A histidine sits on one strand of a fibronectin type-III domain from the human collagen alpha-1(VII) chain, with arginines on the neighbouring strands and a proline-bearing loop close by. That patch was the site for a helical minibinder of 71 residues, which was varied one mutation at a time. Every structure described here was predicted, and every verdict on binding was computed from those models rather than measured.

The target sequence: RVSRLQILNASSDVLRITWVGVTGATAYRLAWGRSEGGPMRHQILPGNTDSAEIRGLEGGVSYSVRVTALVGDREGTPVSIVVTTPPEA

The starting binder: SWRDLMFSDADFQMIKGFFRRKAKTDPHYREGLPNFEIMEKISKAGLRGLILDFMASDPELRAFVLKHKAQ

The two are predicted to dock like this:
């Protein structure tokens, strides 16, 4: 499973995240959405990925970000963080 | 609970049809459809996870899936 999911950088509309890669992962499913609920957007990343950039966010909003390793036809335990974007200037 | 649903290959094809129809008018599904198709090729567990996420925020999809499964 994914470990050490962390925020590298945050601005009002962009988050950069990192994690420790999973040996044998064929892909990762990155999901994010407002912490209070609502639709989750997704991005599918190659298995050799250990960072991502989430764009198109609203400033001053609390987001839940989840990364799940995909190992063959199995899904690992998801790891989540919550981050509030800085307000827009 | 619908969060515990498992999906057959036939279920995935019916749900893909729903995604294709919704993508014509709904940007969330328009963005989701390529991800559905990619995940279909690489991980059915990941495809299930994507579908459950969409069901969590869309009562219309949830009703569609539950109706299909009841048949």
């Amino acid at each position: 499973r994914v470990s050490r999911l962390q925020i590298l950088n945050a601005s009002s509309d962009v988050l950069r995240i990192t994690w420790v890669g999973v040996t044998g992962a064929t892909a990762y499913r990155l999901a994010w959405g407002r912490s209070e609920g609502g639709p989750m957007r997704h991005q599918i990343l190659p298995g050799n990925t250990d960072s991502a950039e989430i764009r198109g966010l609203e400033g001053g909003v609390s987001y839940s970000v989840r990364v799940t390793a995909l190992v063959g036809d199995r899904e690992g335990t998801p790891v989540s963080i919550v981050v509030t974007t800085p307000p827009e200037a | 609970s619908w969060r515990d649903l498992m999906f057959s290959d036939a279920d995935f094809q019916m749900i893909k049809g729903f995604f294709r129809r919704k993508a014509k008018t709904d940007p969330h599904y328009r963005e989701g459809l390529p991800n559905f198709e990619i995940m279909e090729k690489i991980s059915k567990a990941g495809l299930r996870g994507l579908i459950l996420d969409f069901m969590a925020s869309d009562p219309e999809l949830r009703a569609f899936v539950l109706k299909h499964k009841a048949q």

In the starting model, the binder met the target with its second and third helices and the loop between them. Each step was made on the best design so far, the current lead, and compared with it. A mutation was carried forward only if it produced a new lead.

Step 1 changed H to Q at position 28, in the binder's second helix, where the histidine rested against the target's P39. Predicted affinity decreased sharply, and the variant had no reliable placement on the target. A flat ring can stack against proline, and a flexible glutamine may have been a poor substitute for one.

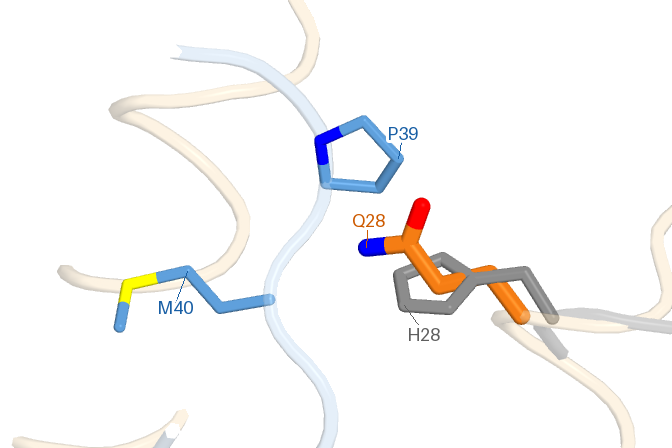
H to Q at position 28 beside target P39 and M40, with the old side chain in gray, the new one in orange and the target's residues in blue. Dashes in these pictures mark polar contacts in a single prediction; the text follows the consensus of the predictions, so the two can differ.

In step 2, the mutation was L to A at position 50, a third-helix residue that packed against the target's H42. The result was a large decrease in predicted affinity. The model could no longer dock the binder with confidence, perhaps because alanine was too short to reach the histidine.

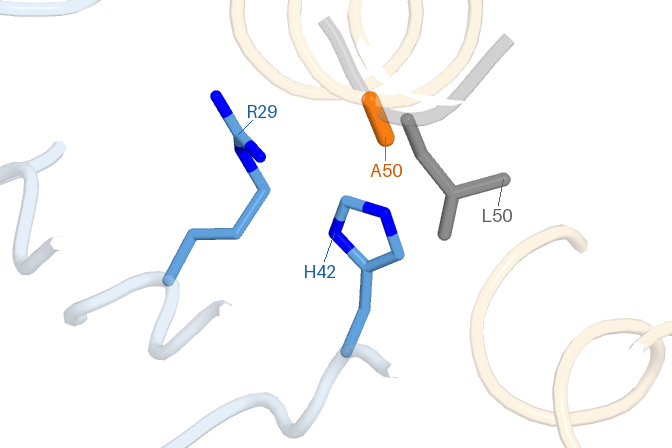
L to A at position 50, with target R29 and H42.

Farther along that helix, step 3 changed S to A at position 57, where the serine lay against the target's loop at G38 and P39. Predicted affinity fell steeply, and no convincing complex formed. Only a hydroxyl group had been removed, which suggests that polarity mattered here, although the serine's contacts included no hydrogen bond to the target that would explain the loss.

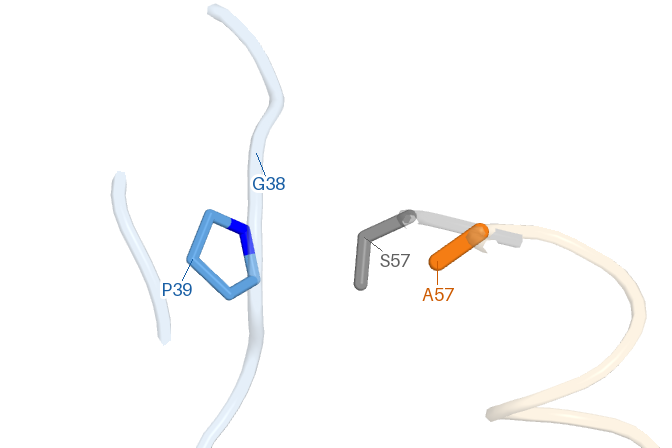
S to A at position 57, with target G38 and P39.

Step 4 returned to the leucine that touched target H42, with L to Y at position 50. This variant showed a large decrease in predicted affinity, and its position on the target was uncertain. Taken with the alanine result, that suggested a space of fairly definite size, which alanine underfilled and tyrosine crowded.

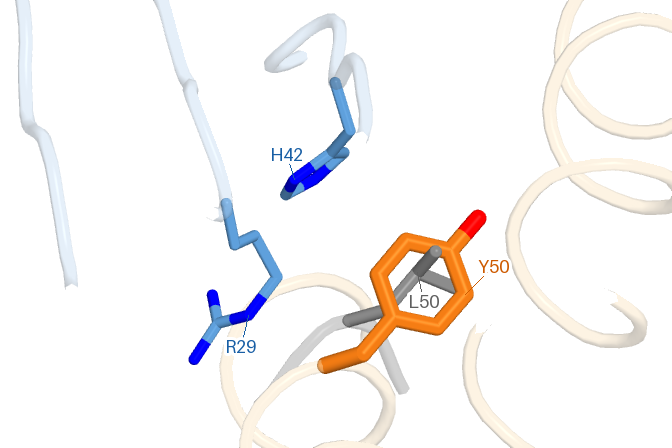
L to Y at position 50, with target R29 and H42.

Step 5 made the mutation E to D at position 31, in the second helix, where the glutamate formed a salt bridge with the target's R41. Predicted affinity dropped far below that of the current lead, still the starting design. No dependable binding arrangement emerged. Aspartate keeps the negative charge but is one carbon shorter, so it may have lacked the reach to pair with the arginine.

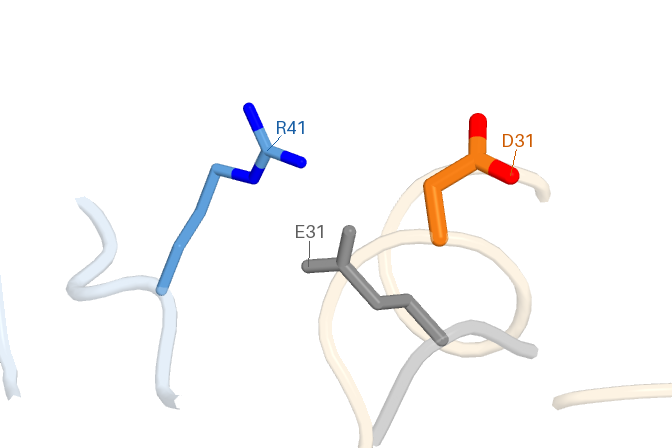
E to D at position 31, overlaid on the earlier design's pose, with target R41.

For step 6, the mutation was S to N at position 57, replacing the serine that met target G38 and P39. Predicted affinity increased, and this variant became the current lead. The asparagine packed against P39. It kept the polar character that alanine had lacked, which may suit the edge of an exposed loop, but it gained no new partner that would account for the improvement.

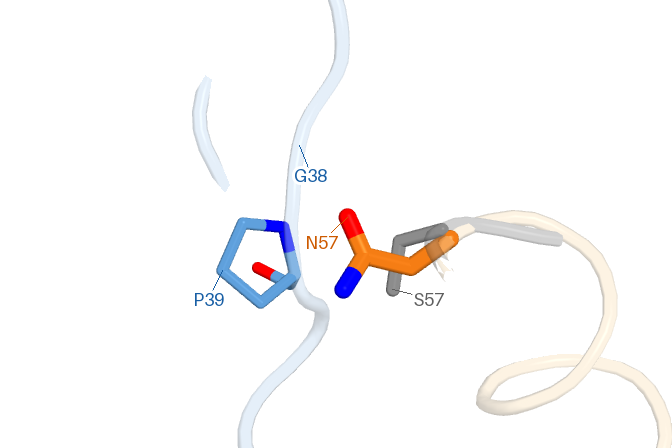
S to N at position 57, with target G38 and P39.

With N57 now in the binder, step 7 changed D to L at position 53. This third-helix aspartate formed salt bridges with the target's R29 and R66, and it both hydrogen-bonded to and packed against H42. A steep decrease in predicted affinity followed, and the binder could not be placed reliably. Leucine has a similar branched shape but cannot balance the arginines' charge or accept a side-chain hydrogen bond, which probably explains the loss.

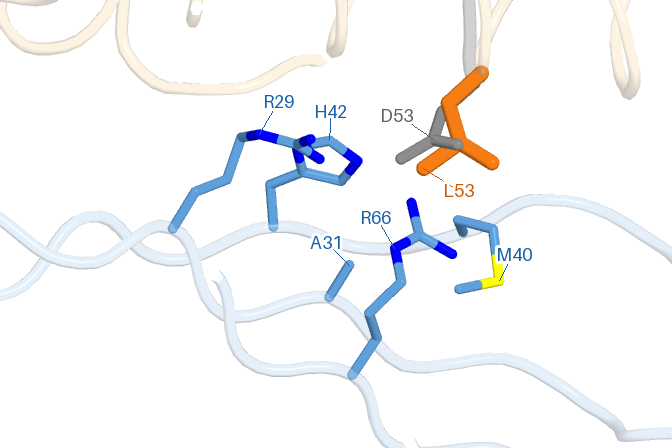
D to L at position 53, overlaid on the earlier design's pose, with target R29, H42 and R66.

Step 8 changed F to Y at position 54. The phenylalanine had touched target H42 in the starting model, but it made no consistent contact in the current lead. The mutation raised predicted affinity and was carried forward alongside N57. The tyrosine packed against H42, and its hydroxyl may have helped the ring settle in a partly exposed spot beside the histidine.

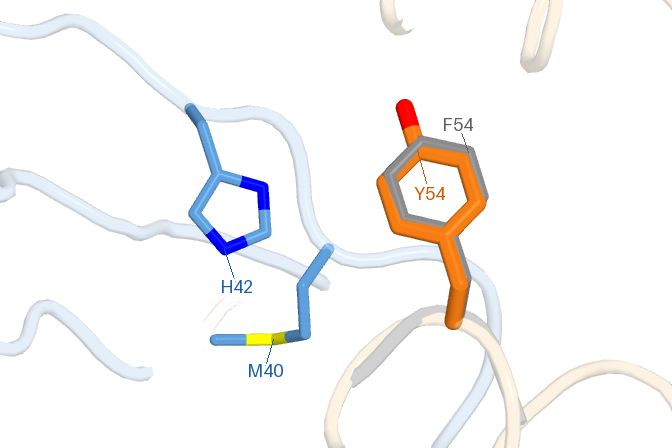
F to Y at position 54, with target M40 and H42.

In step 9, the histidine resting on target P39 was replaced again, by H to I at position 28. Predicted affinity decreased. The isoleucine still packed against P39, so simply touching the proline was apparently not enough. A branched aliphatic side chain may have matched it less well than a flat, polar ring.

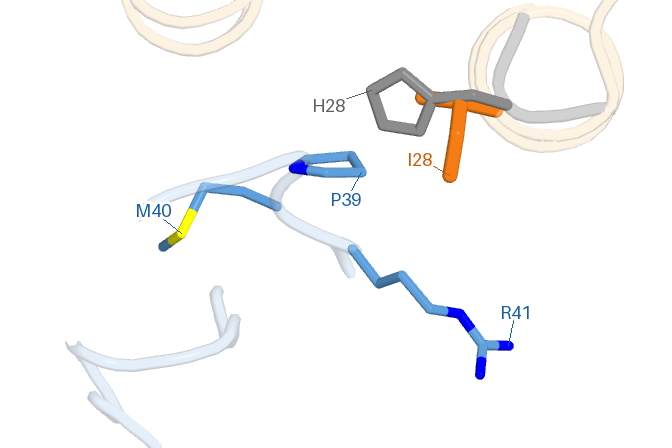
H to I at position 28, with target P39, M40 and R41.

Step 10 tried D to P at position 53, at the aspartate that linked the target's R29, R66 and H42. The decrease in predicted affinity was large, and the model gave no trustworthy complex. Like leucine, proline removed the charge. It also lacks the backbone hydrogen that helical bonding needs, so it may have distorted the third helix as well.

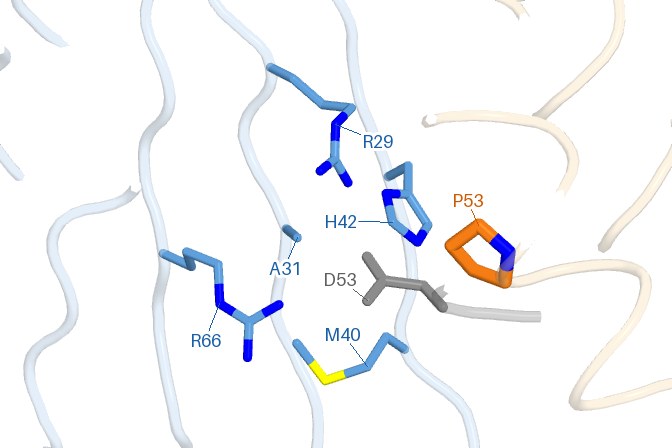
D to P at position 53, with target R29, H42 and R66.

Step 11 moved to the loop between the binder's two contact helices, with S to Y at position 43. The serine there sat against the target's L70. Predicted affinity decreased greatly, leaving no well-defined bound state. Tyrosine can pack well on leucine in general, but this turn probably had too little room for so large a ring.

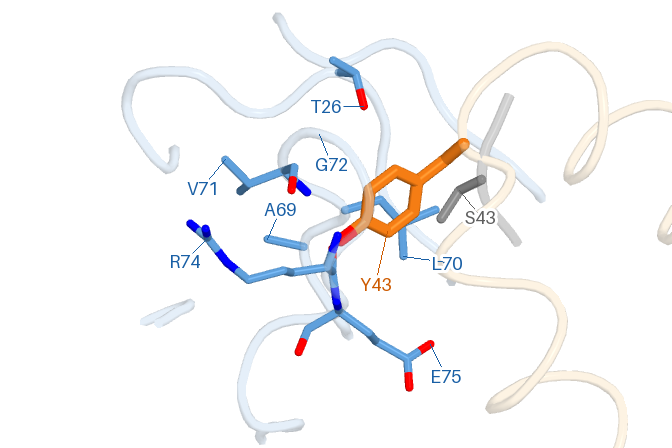
S to Y at position 43, overlaid on the earlier design's pose, with target L70 and nearby residues including G72, R74 and E75.

The mutation in step 12 was H to A at position 28, once more at the contact with target P39. It lowered predicted affinity sharply, and the docking became unreliable. Alanine offers very little surface to the proline, which could explain why it lost more than isoleucine had.

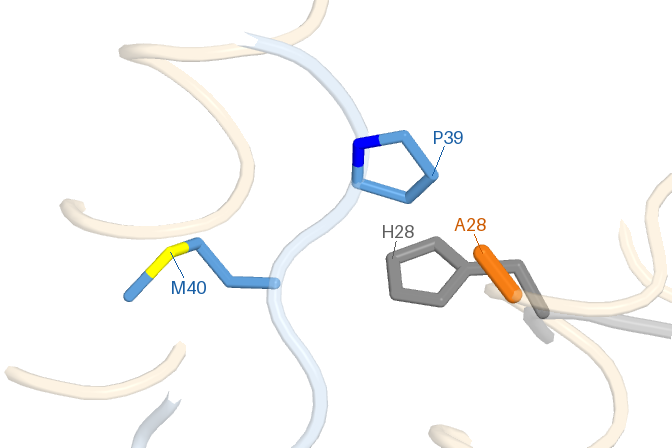
H to A at position 28, with target P39 and M40.

Step 13 changed D to T at position 53, where the aspartate paired with target R29 and R66 and hydrogen-bonded to H42. Predicted affinity fell a long way, and the binder found no settled position. Threonine can form hydrogen bonds but is uncharged, so polarity alone seemed unable to stand in for the carboxylate.

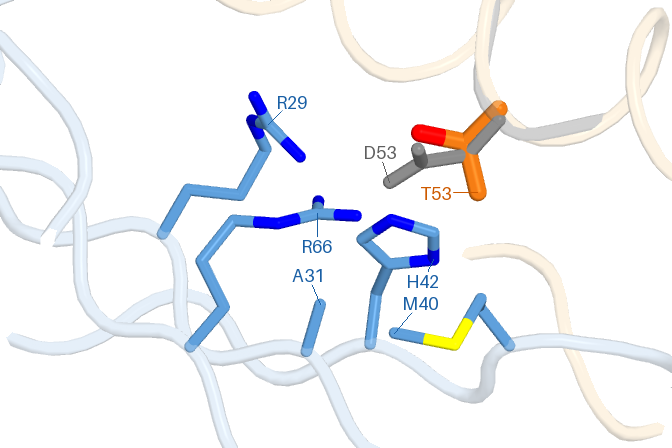
D to T at position 53, overlaid on the earlier design's pose, with target R29, H42 and R66.

In step 14 came G to A at position 49, a third-helix glycine that only grazed the target's R29 and E75. There was a large decrease in predicted affinity, with no credible model of the complex. Alanine usually stabilizes a helix better than glycine does, so the likelier problem was space. Even a methyl group may have intruded where the helix passed close to the target.

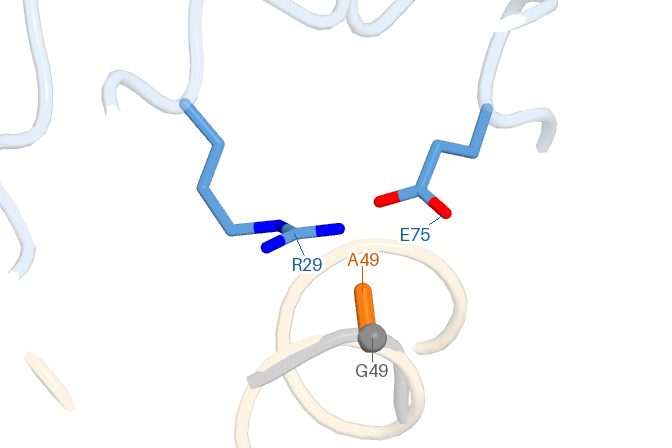
G to A at position 49, overlaid on the earlier design's pose, with target R29 and E75.

About one helical turn earlier, step 15 changed G to Y at position 46, where the glycine lightly brushed target R29, L70 and E75. Predicted affinity dropped heavily, and the binder's placement was again uncertain. The tyrosine probably held the helix away from the target's strands. A glycine with little contact can still matter by letting two surfaces come close.

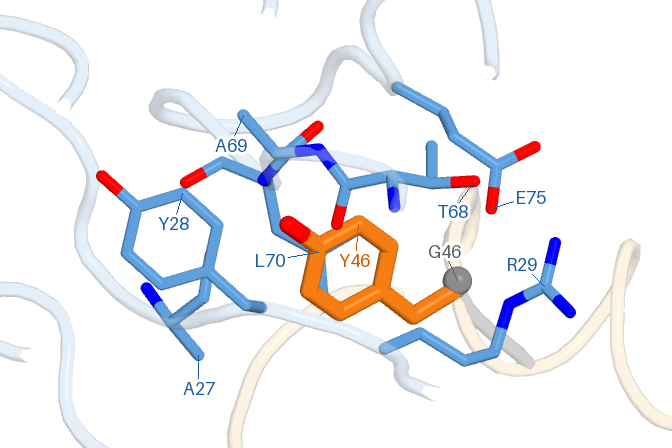
G to Y at position 46, overlaid on the earlier design's pose, with target residues including R29, L70 and E75.

Step 16 made the mutation M to L at position 39, in the second helix, where the methionine spread across the target's R29, I44 and L70. Predicted affinity increased, and L39 joined Y54 and N57 in the current lead. The leucine packed only against target I44, so broader contact was not the explanation. A less flexible side chain may have fitted that hydrophobic spot while giving up less freedom of movement.

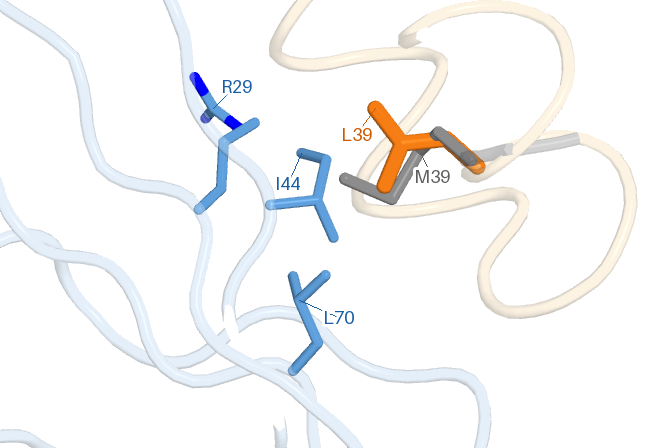
M to L at position 39, with target R29, I44 and L70.

On that background, step 17 changed H to F at position 28, where the histidine still lay on target P39. The outcome was a decrease in predicted affinity. The phenylalanine kept the P39 contact and reached the target's M40 too, but the added packing did not pay off. Histidine's smaller, more polar ring seemed to suit this loop better than a purely hydrophobic one.

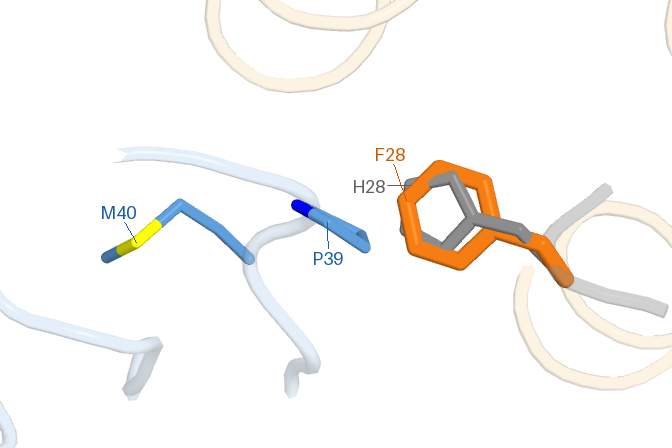
H to F at position 28, with target P39 and M40.

Step 18 repeated D to T at position 53, now in the lead carrying L39. Here the aspartate packed against target M40 in addition to its interactions with R29, R66 and H42. Predicted affinity again decreased steeply, and no reliable complex appeared. The improvement in the second helix evidently could not make up for losing the aspartate.

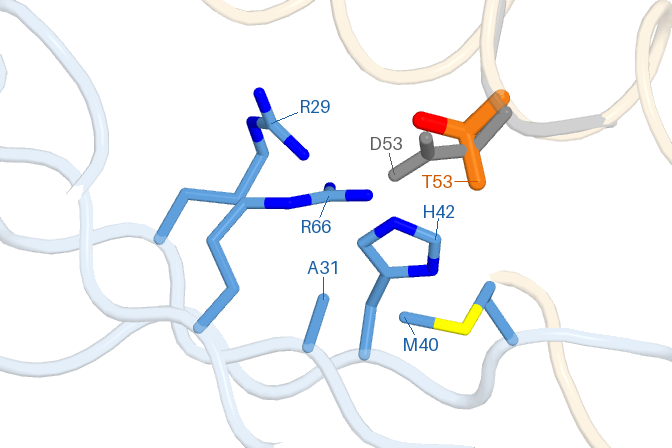
D to T at position 53, overlaid on the earlier design's pose, with target R29, M40, H42 and R66.

Step 19 changed N to S at position 57, restoring the starting residue where the asparagine now touched both G38 and P39 of the target. Predicted affinity was essentially unchanged, and the current lead kept its asparagine. The serine packed against G38 alone, while elsewhere the binder's N35 gained packing against target H42. That contact may have offset a small loss, or asparagine's earlier advantage may have depended on the rest of the sequence.

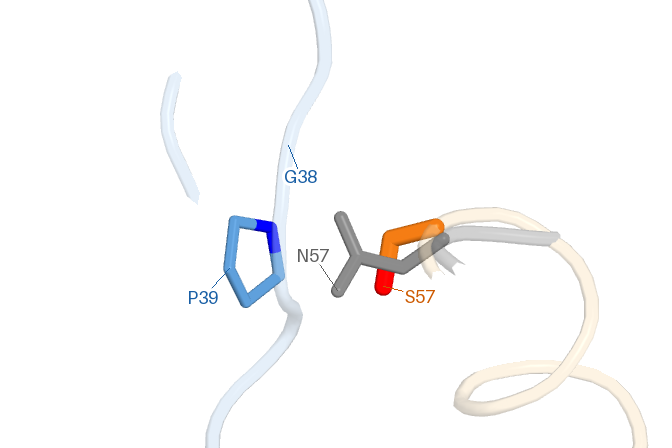
N to S at position 57, with target G38 and P39.

The best design of the series was therefore the one from step 16, which combined M to L at position 39, F to Y at position 54 and S to N at position 57. Its predicted affinity was far higher than that of the starting binder, and its interface was modelled with confidence.

The final binder: SWRDLMFSDADFQMIKGFFRRKAKTDPHYREGLPNFEILEKISKAGLRGLILDYMANDPELRAFVLKHKAQ

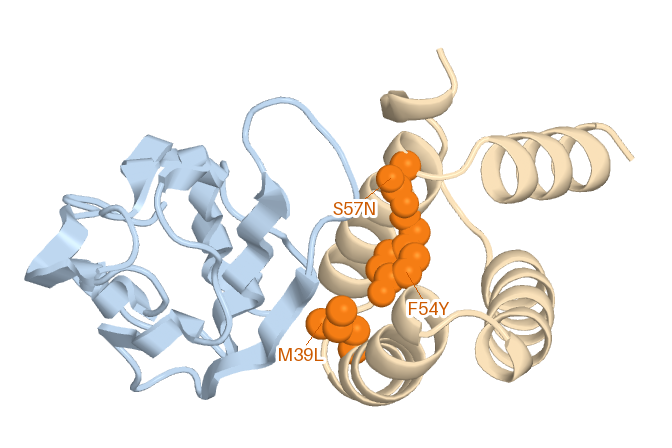
The whole final complex, with the target in pale blue, the binder in pale orange and the side chains that differ from the start as orange spheres.

What the predictions favored against this target was, at the center, an aspartate at binder position 53 to pair with the target's R29 and R66 and hydrogen-bond to H42. Around that histidine they favored a leucine at position 50 and a tyrosine at position 54. The binder's N35 hydrogen-bonded to the backbone of H42 and, with I38, packed on target I44, while its A45 lay against target R74 and E75. Those three binder residues were never varied, so their preferences remain unknown.

Elsewhere, the models preferred leucine to methionine at position 39, against target I44, and a full-length glutamate at position 31 to reach target R41. Along the target's G38 and P39 loop they favored histidine at position 28 and a small polar residue at position 57, where asparagine and serine did about equally well in the final background. They argued against removing the charge at 53, shortening the acid at 31, shrinking or enlarging the leucine at 50, and adding bulk at the binder's S43, G46 or G49, where small residues appeared to let it lie close to the target.